# An antibody Fv against a Hoeflea pentapeptide repeat protein

A loop tyrosine is the landmark of this site on a pentapeptide repeat protein from Hoeflea, with both chains of the starting antibody Fv meeting around its ring. The structures and binding effects described here may be plausible, but all are computed and none is measured.

Target: MTKLIQASIAAIISLSFSNAAMAACSDPLGPKVDWSGCDKNHAYLTSADLTGADLTGANLYAANLYNADLGGADLRRADLTYANLMDAYLYGADMTDAIWTDGRLCAANSIGVCK

Starting Fv: VH: EVQLVESGAEVVKPGASVKMSCKASGYTFTENYMHWIKQTPGQGLEWIGAIDPLMGFTSYTQKFKVKATLTSDKSSSTAYMQLSSLTSEDSAVYFCARAGGPGSGFLDYWGQGTSVTVSS VL: DIVMTQSPASLTVSLGQRATISCRASKSLSKYGFNFLHWYQQRPGQPPKLLIYLASNLASGVPARFNGSGSGTDFTLNIHPVEEEDAATYYCQHELKGLRTFGSGTKLEIK

Predicted starting complex, target first:
């Protein structure tokens, strides 16, 4: 009983983390959405309101973020390689350790701009 | 030092097209978006559009979506703007200007301007 | 969509005095603790030059006699003390929500 319960709890906790990440990743876009660790590769996010969103570690490779509002978003360790950020707002966004559109790593304190 | 050198003045007839250039130096050309701005005498500054020189993504003010075409050539560090179907209303000075850094919208370096005169 | 109103259209200031230039927006330019308004100087026969970004930050190489302030819809460029080389037209520019609009300009003359 105890071994099976702890193994089931660990599997449930592990699945719950995986399921929560997958469930959060299917949440509709909007301010403060939690898409941390989500695969948004090639996502169509034109004009999206992602203000204050948690995009920590998100895969945004080649995402279309044209005219998106990313103000105050947490983009730490996100992959933005080849993303379209034309007309996007990034002020207040934390891009520390993000991979920028040209493949370079953003330095510490990359707030609003990739240093 | 960052420099943007634009192509020379153009005198053209109505209905023609013109393609001007903006050669960048002193920085990595693909790291900053390139913007284009129109200045008419007495009317100030109008934003035309911008290009991401790495990927070729573009953005235009609605007024200029048909009028202007932005391109770039990474190998020569040169941005281009073509204006089509010219009328006297297109007579202006056209500037290229660099965005002040990745993701910023202020324009920290400007070319000297290309004068376009549309005359019959 | 956002209307920018600059005033005055022109002003004449004596050397060493203060010039005050206003820029007003039809909608707030404040978001996330930033003010999305920039100032440019254009001397006769020259391209515009960035003076101030995000309302109050001096661009590289710009003298401290230039000062930007304001928030929301109301922004001010102050030049004190005014010098002869400051004879120019000054433009504000916003960059909110994929829109970029320049103000109509303020011509500063030195007497």
């Amino acid at each position: 009983m105890t071994k099976l319960i702890q193994a089931s709890i660990a599997a449930i906790i592990s699945l719950s983390f995986s399921n929560a990440a997958m469930a959060a990743c299917s949440d509709p876009l909007g301010p403060k959405v939690d898409w941390s660790g989500c695969d948004k590769n090639h996502a169509y996010l034109t004009s999206a309101d992602l203000t204050g969103a948690d995009l920590t570690g998100a895969n945004l490779y080649a995402a279309n973020l044209y005219n998106a509002d990313l103000g105050g978003a947490d983009l730490r360790r996100a992959d933005l390689t080849y993303a379209n950020l034309m007309d996007a707002y990034l002020y207040g966004a934390d891009m520390t350790d993000a991979i920028w559109t040209d493949g370079r790593l953003c330095a510490a304190n990359s707030i609003g701009v990739c240093k | 030092e960052v420099q943007l050198v634009e192509s020379g003045a153009e005198v053209v007839k109505p209905g023609a097209s013109v393609k001007m250039s903006c050669k960048a130096s002193g920085y990595t050309f693909t790291e900053n978006y390139m913007h284009w701005i129109k200045q008419t005498p007495g009317q100030g500054l109008e934003w035309i559009g911008a290009i991401d020189p790495l990927m070729g993504f573009t953005s235009y003010t609605q007024k200029f979506k048909v009028k202007a075409t932005l391109t770039s050539d990474k190998s020569s560090s040169t941005a281009y703007m073509q204006l089509s179907s010219l009328t006297s209303e297109d007579s202006a000075v056209y500037f290229c200007a660099r965005a002040g850094g990745p993701g910023s919208g202020f324009l920290d370096y400007w070319g000297q301007g290309t004068s376009v005169t549309v005359s019959s | 969509d956002i209307v920018m109103t600059q005033s005055p259209a022109s002003l004449t200031v004596s050397l060493g005095q203060r010039a005050t230039i206003s820029c007003r927006a039809s909608k707030s330019l404040s978001k996330y603790g930033f003010n999305f308004l920039h100032w440019y100087q254009q001397r006769p026969g020259q391209p515009p030059k960035l003076l101030i970004y995000l309302a109050s930050n001096l661009a590289s190489g710009v003298p401290a006699r230039f000062n930007g302030s304001g928030s929301g819809t109301d922004f001010t460029l102050n030049i004190h003390p005014v010098e002869e080389e400051d004879a120019a037209t000054y433009y504000c520019q916003h960059e909110l929500k994929g829109l970029r609009t320049f103000g109509s300009g303020t011509k500063l003359e030195i007497k």

Numbering is sequential along each chain. Binder residues are marked HC (heavy chain) or LC (light chain), and unmarked residues belong to the target.

The landmark, Y91, sits among CDR-H3 and the light-chain loops, while CDR-L3 hydrogen-bonds to nearby Y89. CDR-H1 and CDR-H2 cover M86, and LC K31 and LC R100 form salt bridges with D69 and D87, respectively. Each mutant is built on and compared with the reference, the best design so far.

## 1. LC L96D/K97D

In the LC L96D/K97D variant, predicted recognition of the target is poorer. Both CDR-L3 positions keep their backbone hydrogen bonds to Y89 but stop packing against it. Short, charged aspartates probably make a poor substitute for the aliphatic surface of leucine and lysine. HC E31 also loses touch with R104. The starting design remains the reference.

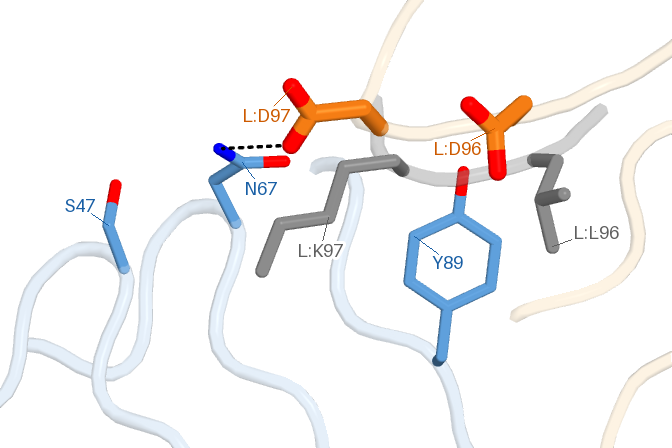
LC L96D/K97D near target S47, N67 and Y89, with old side chains in gray, new ones in orange and target residues in blue. These views use one predicted model apiece and draw its polar contacts as dashes; some don't hold up in repeat predictions, and the text doesn't count them.

## 2. HC T58L/S59F and LC L96F

Bottom line on HC T58L/S59F with LC L96F: much poorer predicted binding. The complex cannot be modelled reliably, so the new contacts are unknown. In the reference, HC S59 in CDR-H2 hydrogen-bonds to Y66 and D87, HC T58 skims Y66 and M86, and LC L96 lies against Y89. Replacing a small hydroxyl with a phenyl ring is a plausible cause, but it is not isolated. None is kept.

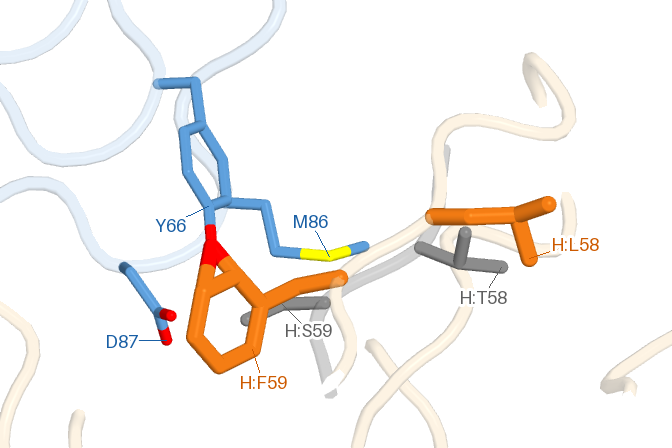
HC S59F/T58L with target Y66, M86 and D87.

## 3. HC G101N and LC K31E/F34L

HC G101N with LC K31E/F34L may render the binder less potent than the reference, according to the prediction. HC N101 gives CDR-H3 a new contact with V113. In CDR-L1, LC E31 gives up the D69 salt bridge and lies against Y91, while LC L34 loses the phenylalanine's contacts with Y91 and G92. LC K97 picks up D69 instead. An acid introduced near D69 and thinner packing at Y91 could both contribute. The reference stands.

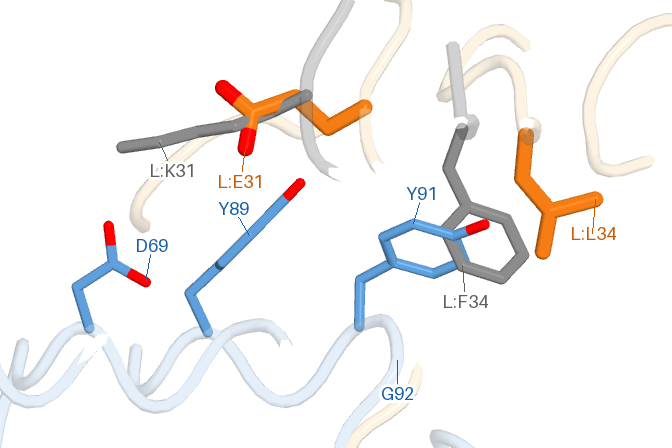
LC K31E/F34L with target D69, Y89, Y91 and G92.

## 4. HC Y33F/M55I

With HC Y33F/M55I, the binder's predicted hold on the target loosens greatly, and no trustworthy complex emerges. Originally, HC Y33 in CDR-H1 covers L85 and M86, and HC M55 in CDR-H2 rests against Y82. One substitution removes a hydroxyl, and the other trades a flexible side chain for a branched one. This mutant cannot separate their effects, and both are dropped.

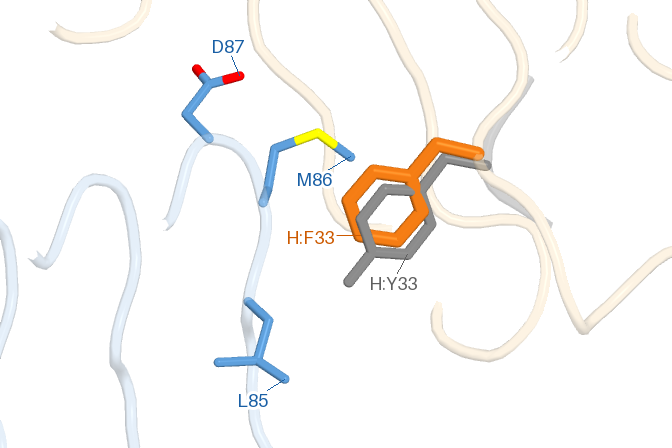
HC Y33F with target L85, M86 and D87.

## 5. HC I51T and LC K31R

In the HC I51T, LC K31R variant, predicted recognition is essentially intact. HC position 51 in CDR-H2 only brushes M86 with either side chain. LC R31 keeps the positive charge but loses the D69 salt bridge and merely grazes Y89, which suggests that this ion pair is dispensable. The reference is unchanged.

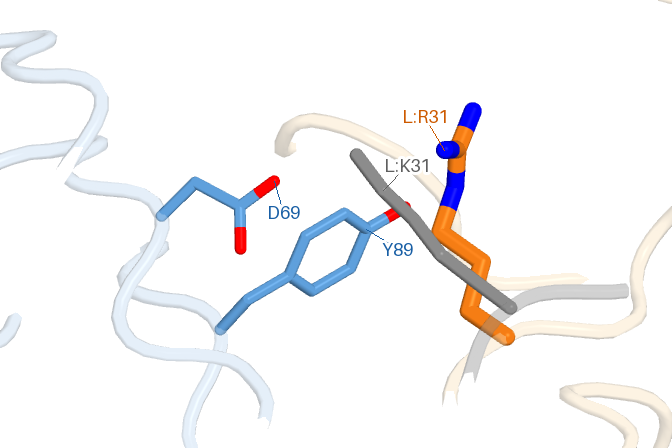
LC K31R with target D69 and Y89.

## 6. HC Y33N/L54S and LC E95R

Bottom line on HC Y33N/L54S with LC E95R: predicted binding is about the same. HC N33 keeps M86 but loses L85, and HC S54 retains little of the leucine's contact with D102, although HC M55 now reaches T101 and D102. In CDR-L3, LC R95 exchanges the glutamate's hydrogen bonds with Y89 and Y91 for bonds to the backbone of D87 and A88. Gains may offset losses, and nothing is carried forward.

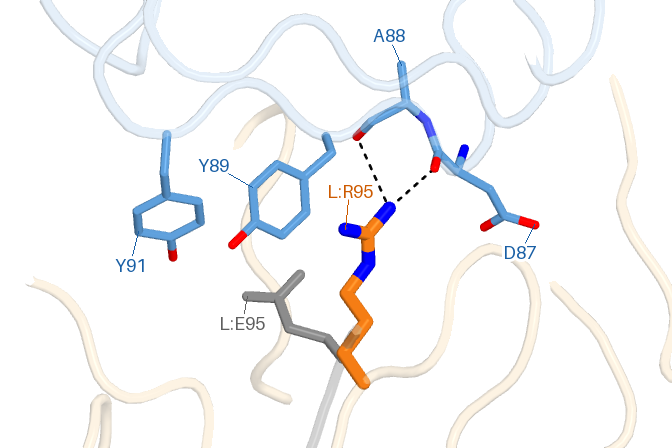
LC E95R with target D87, A88, Y89 and Y91.

## 7. HC Y33I and LC K31Y/L96F

HC Y33I with LC K31Y/L96F is predicted to leave the binder about as potent as the reference. LC Y31 trades the D69 salt bridge for packing against Y89 and Y91, a natural fit for an aromatic ring. However, LC F34 loses Y91 and HC I33 loses L85. LC F96 stays against Y89 but no longer hydrogen-bonds to it. Its tolerance here points toward the heavy-chain substitutions in mutant 2. The reference stays.

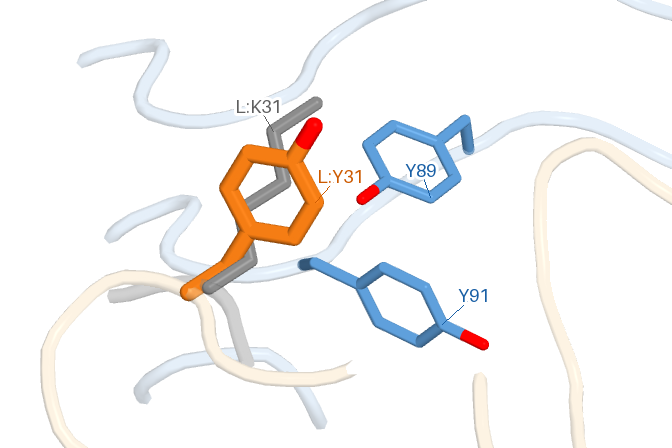
LC K31Y with target Y89 and Y91, the old binder superimposed on the new pose.

## 8. HC E31R/F106Y and LC F36L

With HC E31R/F106Y and LC F36L, the modelled hold on the target tightens. LC L36 in CDR-L1 contacts both Y89 and Y91, where phenylalanine reached only Y91, so the smaller side chain may fit this pair better. HC position 106 in CDR-H3 remains at the fringe of Y91, and LC L96 loses its backbone hydrogen bond to Y89. HC R31 still lies against R104, now with like charges close together, which does not explain a gain. All three enter the new reference.

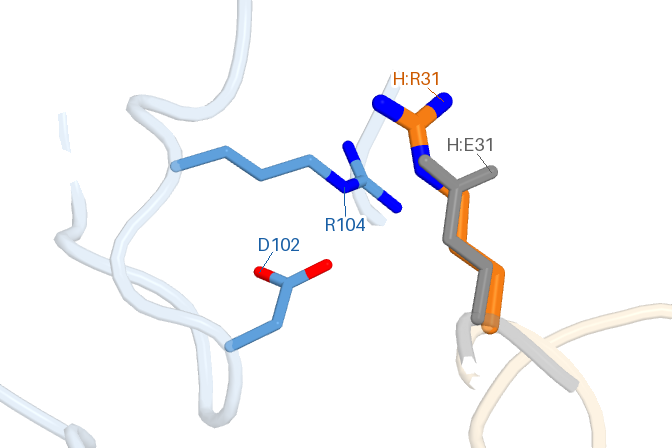
HC E31R with target D102 and R104.

## 9. HC A50L/F57W and LC F34W

In the HC A50L/F57W, LC F34W variant, predicted recognition is far poorer. Yet every enlarged side chain gains contact. In CDR-H2, HC L50 presses against M86 and HC W57 spreads from N84 to A83 and M86, while LC W34 adds Y89 to Y91. The contacts do not account for the loss, though crowding is a possibility. Mutant 8 remains the reference.

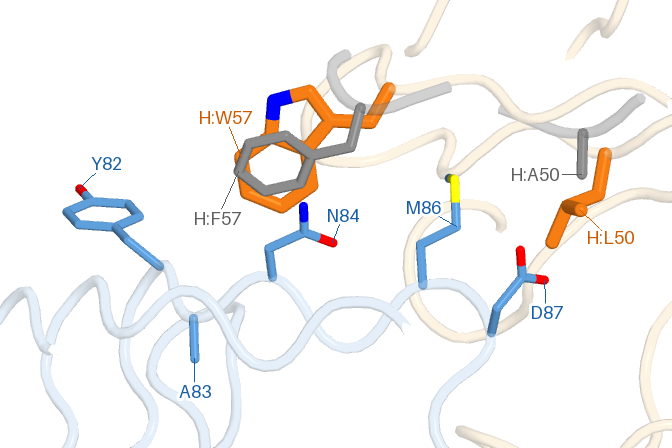
HC F57W/A50L with target Y82, A83, N84, M86 and D87.

## 10. HC G101N and LC Y32H

Bottom line on HC G101N with LC Y32H: improved predicted binding. Asparagine again reaches V113, where glycine made no stable contact. LC H32 in CDR-L1 keeps T51 and G71 but loses the tyrosine's packing and hydrogen bond with D69. The added CDR-H3 contact is the more visible gain, although mutant 3 shows that it is no guarantee. Both join the reference.

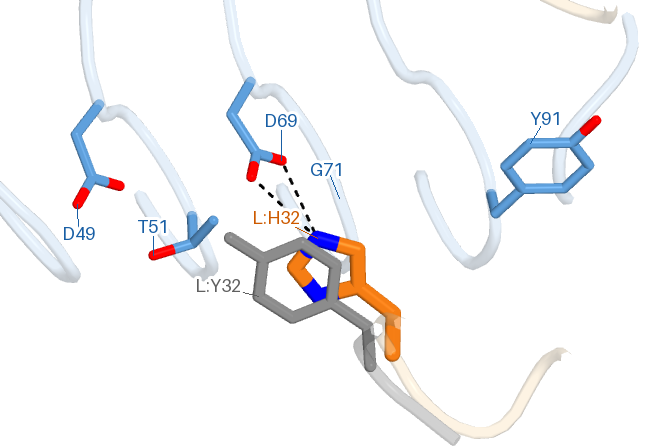
LC Y32H with target D49, T51, D69, G71 and Y91.

## 11. HC A99E/G100S and LC G98K

HC A99E/G100S with LC G98K may render the binder more potent, by prediction. The contacts say little about why. Neither CDR-H3 position engages the target consistently, before or after. LC G98 in CDR-L3 skims N67, D87 and Y89, and the lysine only grazes D87. Charge attraction to D87 could help, as could stiffer loops after the loss of glycines. This becomes the reference.

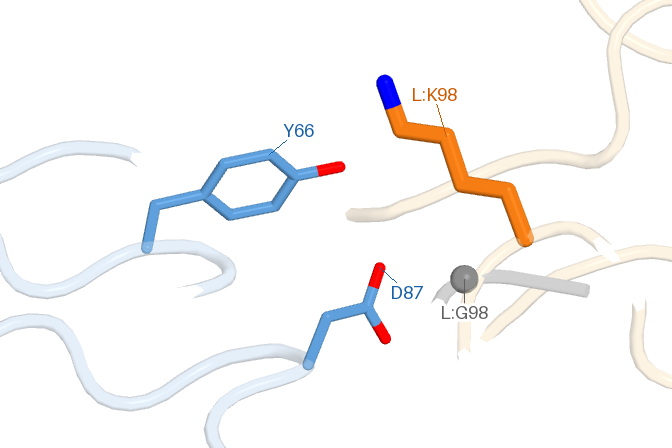
LC G98K with target Y66 and D87.

## 12. HC D52Q/S59V

With HC D52Q/S59V, the predicted hold loosens. HC Q52 in CDR-H2 makes fuller contact with M86 than the aspartate did, but HC Y33 loses its packing against L85. HC V59 lies against Y66, M86 and D87 without the serine's hydrogen bonds to Y66 and D87. Together with mutant 2, this suggests that the hydroxyl matters, though neither mutant changes it alone. Both substitutions are dropped.

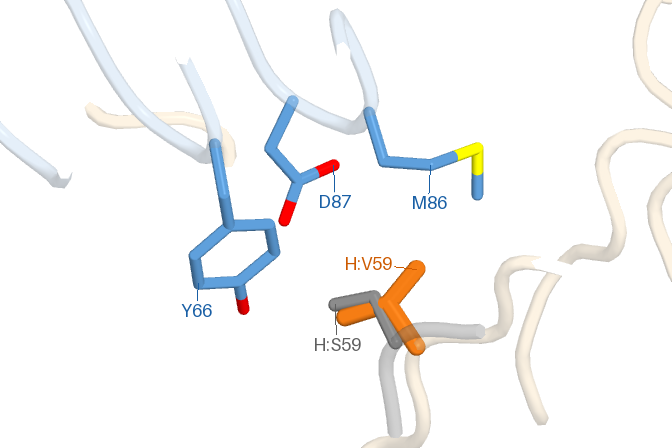
HC S59V with target Y66, M86 and D87.

## 13. HC Y33F and LC K31Y/F34L

In the HC Y33F, LC K31Y/F34L variant, predicted recognition is better. LC Y31 replaces the lysine's salt bridge with hydrogen bonds to D69 and the G71 backbone, and nestles against D69, Y89 and Y91. LC L34 preserves contact with Y91, while LC H32 loses G71. HC F33 still covers L85 and M86, without the tyrosine's hydrogen bond to the L85 backbone.

LC Y31 is the likeliest contributor, but it brought no net gain in mutant 7, so its neighbors probably matter. The tolerance of HC F33 also casts suspicion on HC M55I in mutant 4. All three pass into the reference.

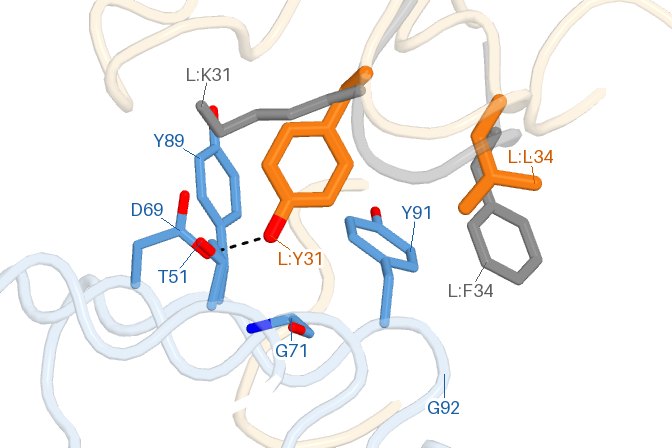
LC K31Y/F34L with target T51, D69, G71, Y89, Y91 and G92.

## 14. HC F33Y and LC Y31K/H32Y

Bottom line on HC F33Y with LC Y31K/H32Y: poorer predicted binding. These reversions restore the hydrogen bond from HC Y33 to the L85 backbone and the salt bridge from LC K31 to D69. LC Y32 hydrogen-bonds to D69 and extends to G71, Y89 and Y91, while LC L36 loses Y89. The ring seems to serve better at LC position 31 than at 32. Mutant 13 remains the reference.

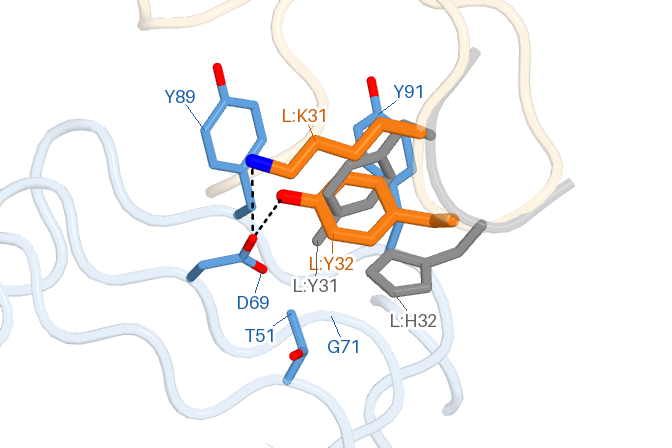
LC H32Y/Y31K with target T51, D69, G71, Y89 and Y91.

## 15. HC F33Y/D52L/L54I

HC F33Y/D52L/L54I is predicted to render the binder far less potent. HC Y33 hydrogen-bonds to the L85 backbone but loses its packing there, HC L52 still only brushes M86, and HC I54 keeps D102 but loses T101. At Y91, HC G105 loses its backbone hydrogen bond, and HC S104 trades packing for a backbone bond of its own. Reshaping CDR-H2 may therefore disturb the seating of CDR-H3. None is kept.

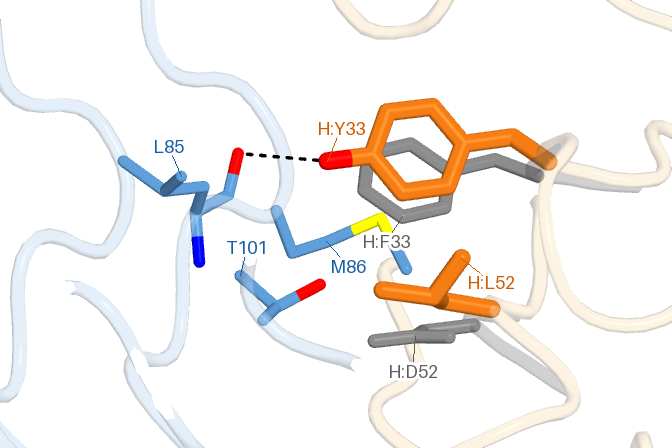
HC F33Y/D52L with target L85, M86 and T101.

## 16. LC Y31L/E95P

With LC Y31L/E95P, the computed hold loosens. Leucine only grazes D69, giving up the tyrosine's hydrogen bonds and aromatic contacts. LC P95 stays against Y91 but loses the hydrogen bonds to Y89 and Y91, and HC S104 and HC G105 shift as in mutant 15. Unlike the arginine in mutant 6, proline offers no replacement bonds, so either substitution could be responsible. The reference holds.

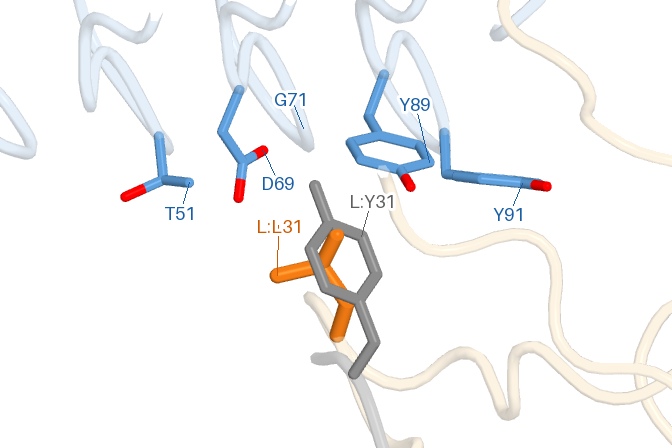
LC Y31L with target T51, D69, G71, Y89 and Y91.

## 17. HC I51T and LC L36K

In the HC I51T, LC L36K variant, predicted recognition is far poorer. HC T51 still skims M86 and was tolerated in mutant 5, which implicates the lysine. LC K36 loses Y91 and scarcely reaches Y89, while HC S104 and HC G105 lose their interactions with Y91, and HC S59 loses M86. A charge probably sits badly where leucine packed against the tyrosines. Both are discarded.

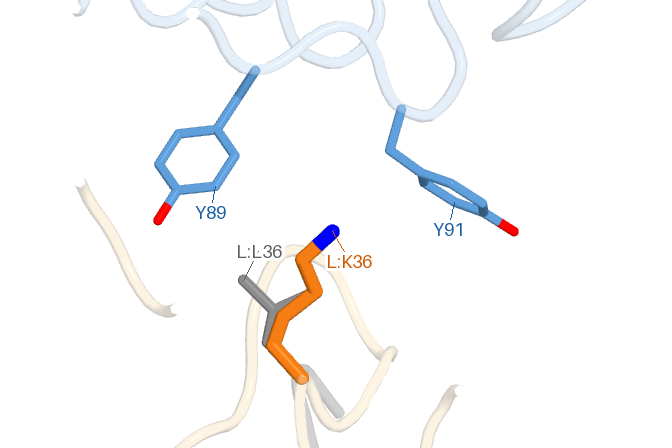
LC L36K with target Y89 and Y91.

## What the target asks of a binder

The best design is mutant 13, with a confidently modelled interface and far better predicted binding than the start. It carries HC E31R/Y33F/A99E/G100S/G101N/F106Y and LC K31Y/Y32H/F34L/F36L/G98K.

Final Fv: VH: EVQLVESGAEVVKPGASVKMSCKASGYTFTRNFMHWIKQTPGQGLEWIGAIDPLMGFTSYTQKFKVKATLTSDKSSSTAYMQLSSLTSEDSAVYFCARESNPGSGYLDYWGQGTSVTVSS VL: DIVMTQSPASLTVSLGQRATISCRASKSLSYHGLNLLHWYQQRPGQPPKLLIYLASNLASGVPARFNGSGSGTDFTLNIHPVEEEDAATYYCQHELKKLRTFGSGTKLEIK

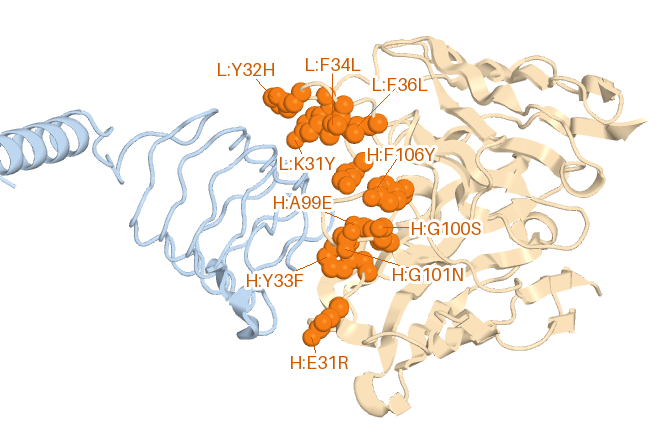
The whole final complex, with the target in pale blue, the binder in pale orange and side chains that differ from the start as orange spheres.

The predictions favor surrounding Y89 and Y91 with well-fitted, largely nonpolar side chains: leucine at LC 34 and LC 36, and a tyrosine at LC 31 whose hydroxyl can also serve the D69 and G71 edge. Hydrogen bonds from LC E95 and the CDR-H3 and CDR-L3 backbones complete this patch.

Elsewhere they favor a small hydroxyl at HC 59 for Y66 and D87, with LC R100 pairing with D87. Phenylalanine at HC 33 covers L85 and M86, HC M55 meets Y82, and HC N101 and HC P102 reach V113 and W100.

They disfavor lysine at LC 36, paired aspartates at LC 96 and 97, and added bulk in CDR-H2 around M86. Because the substitutions came in groups, these preferences are inferences, and extra contacts alone do not assure better predicted binding.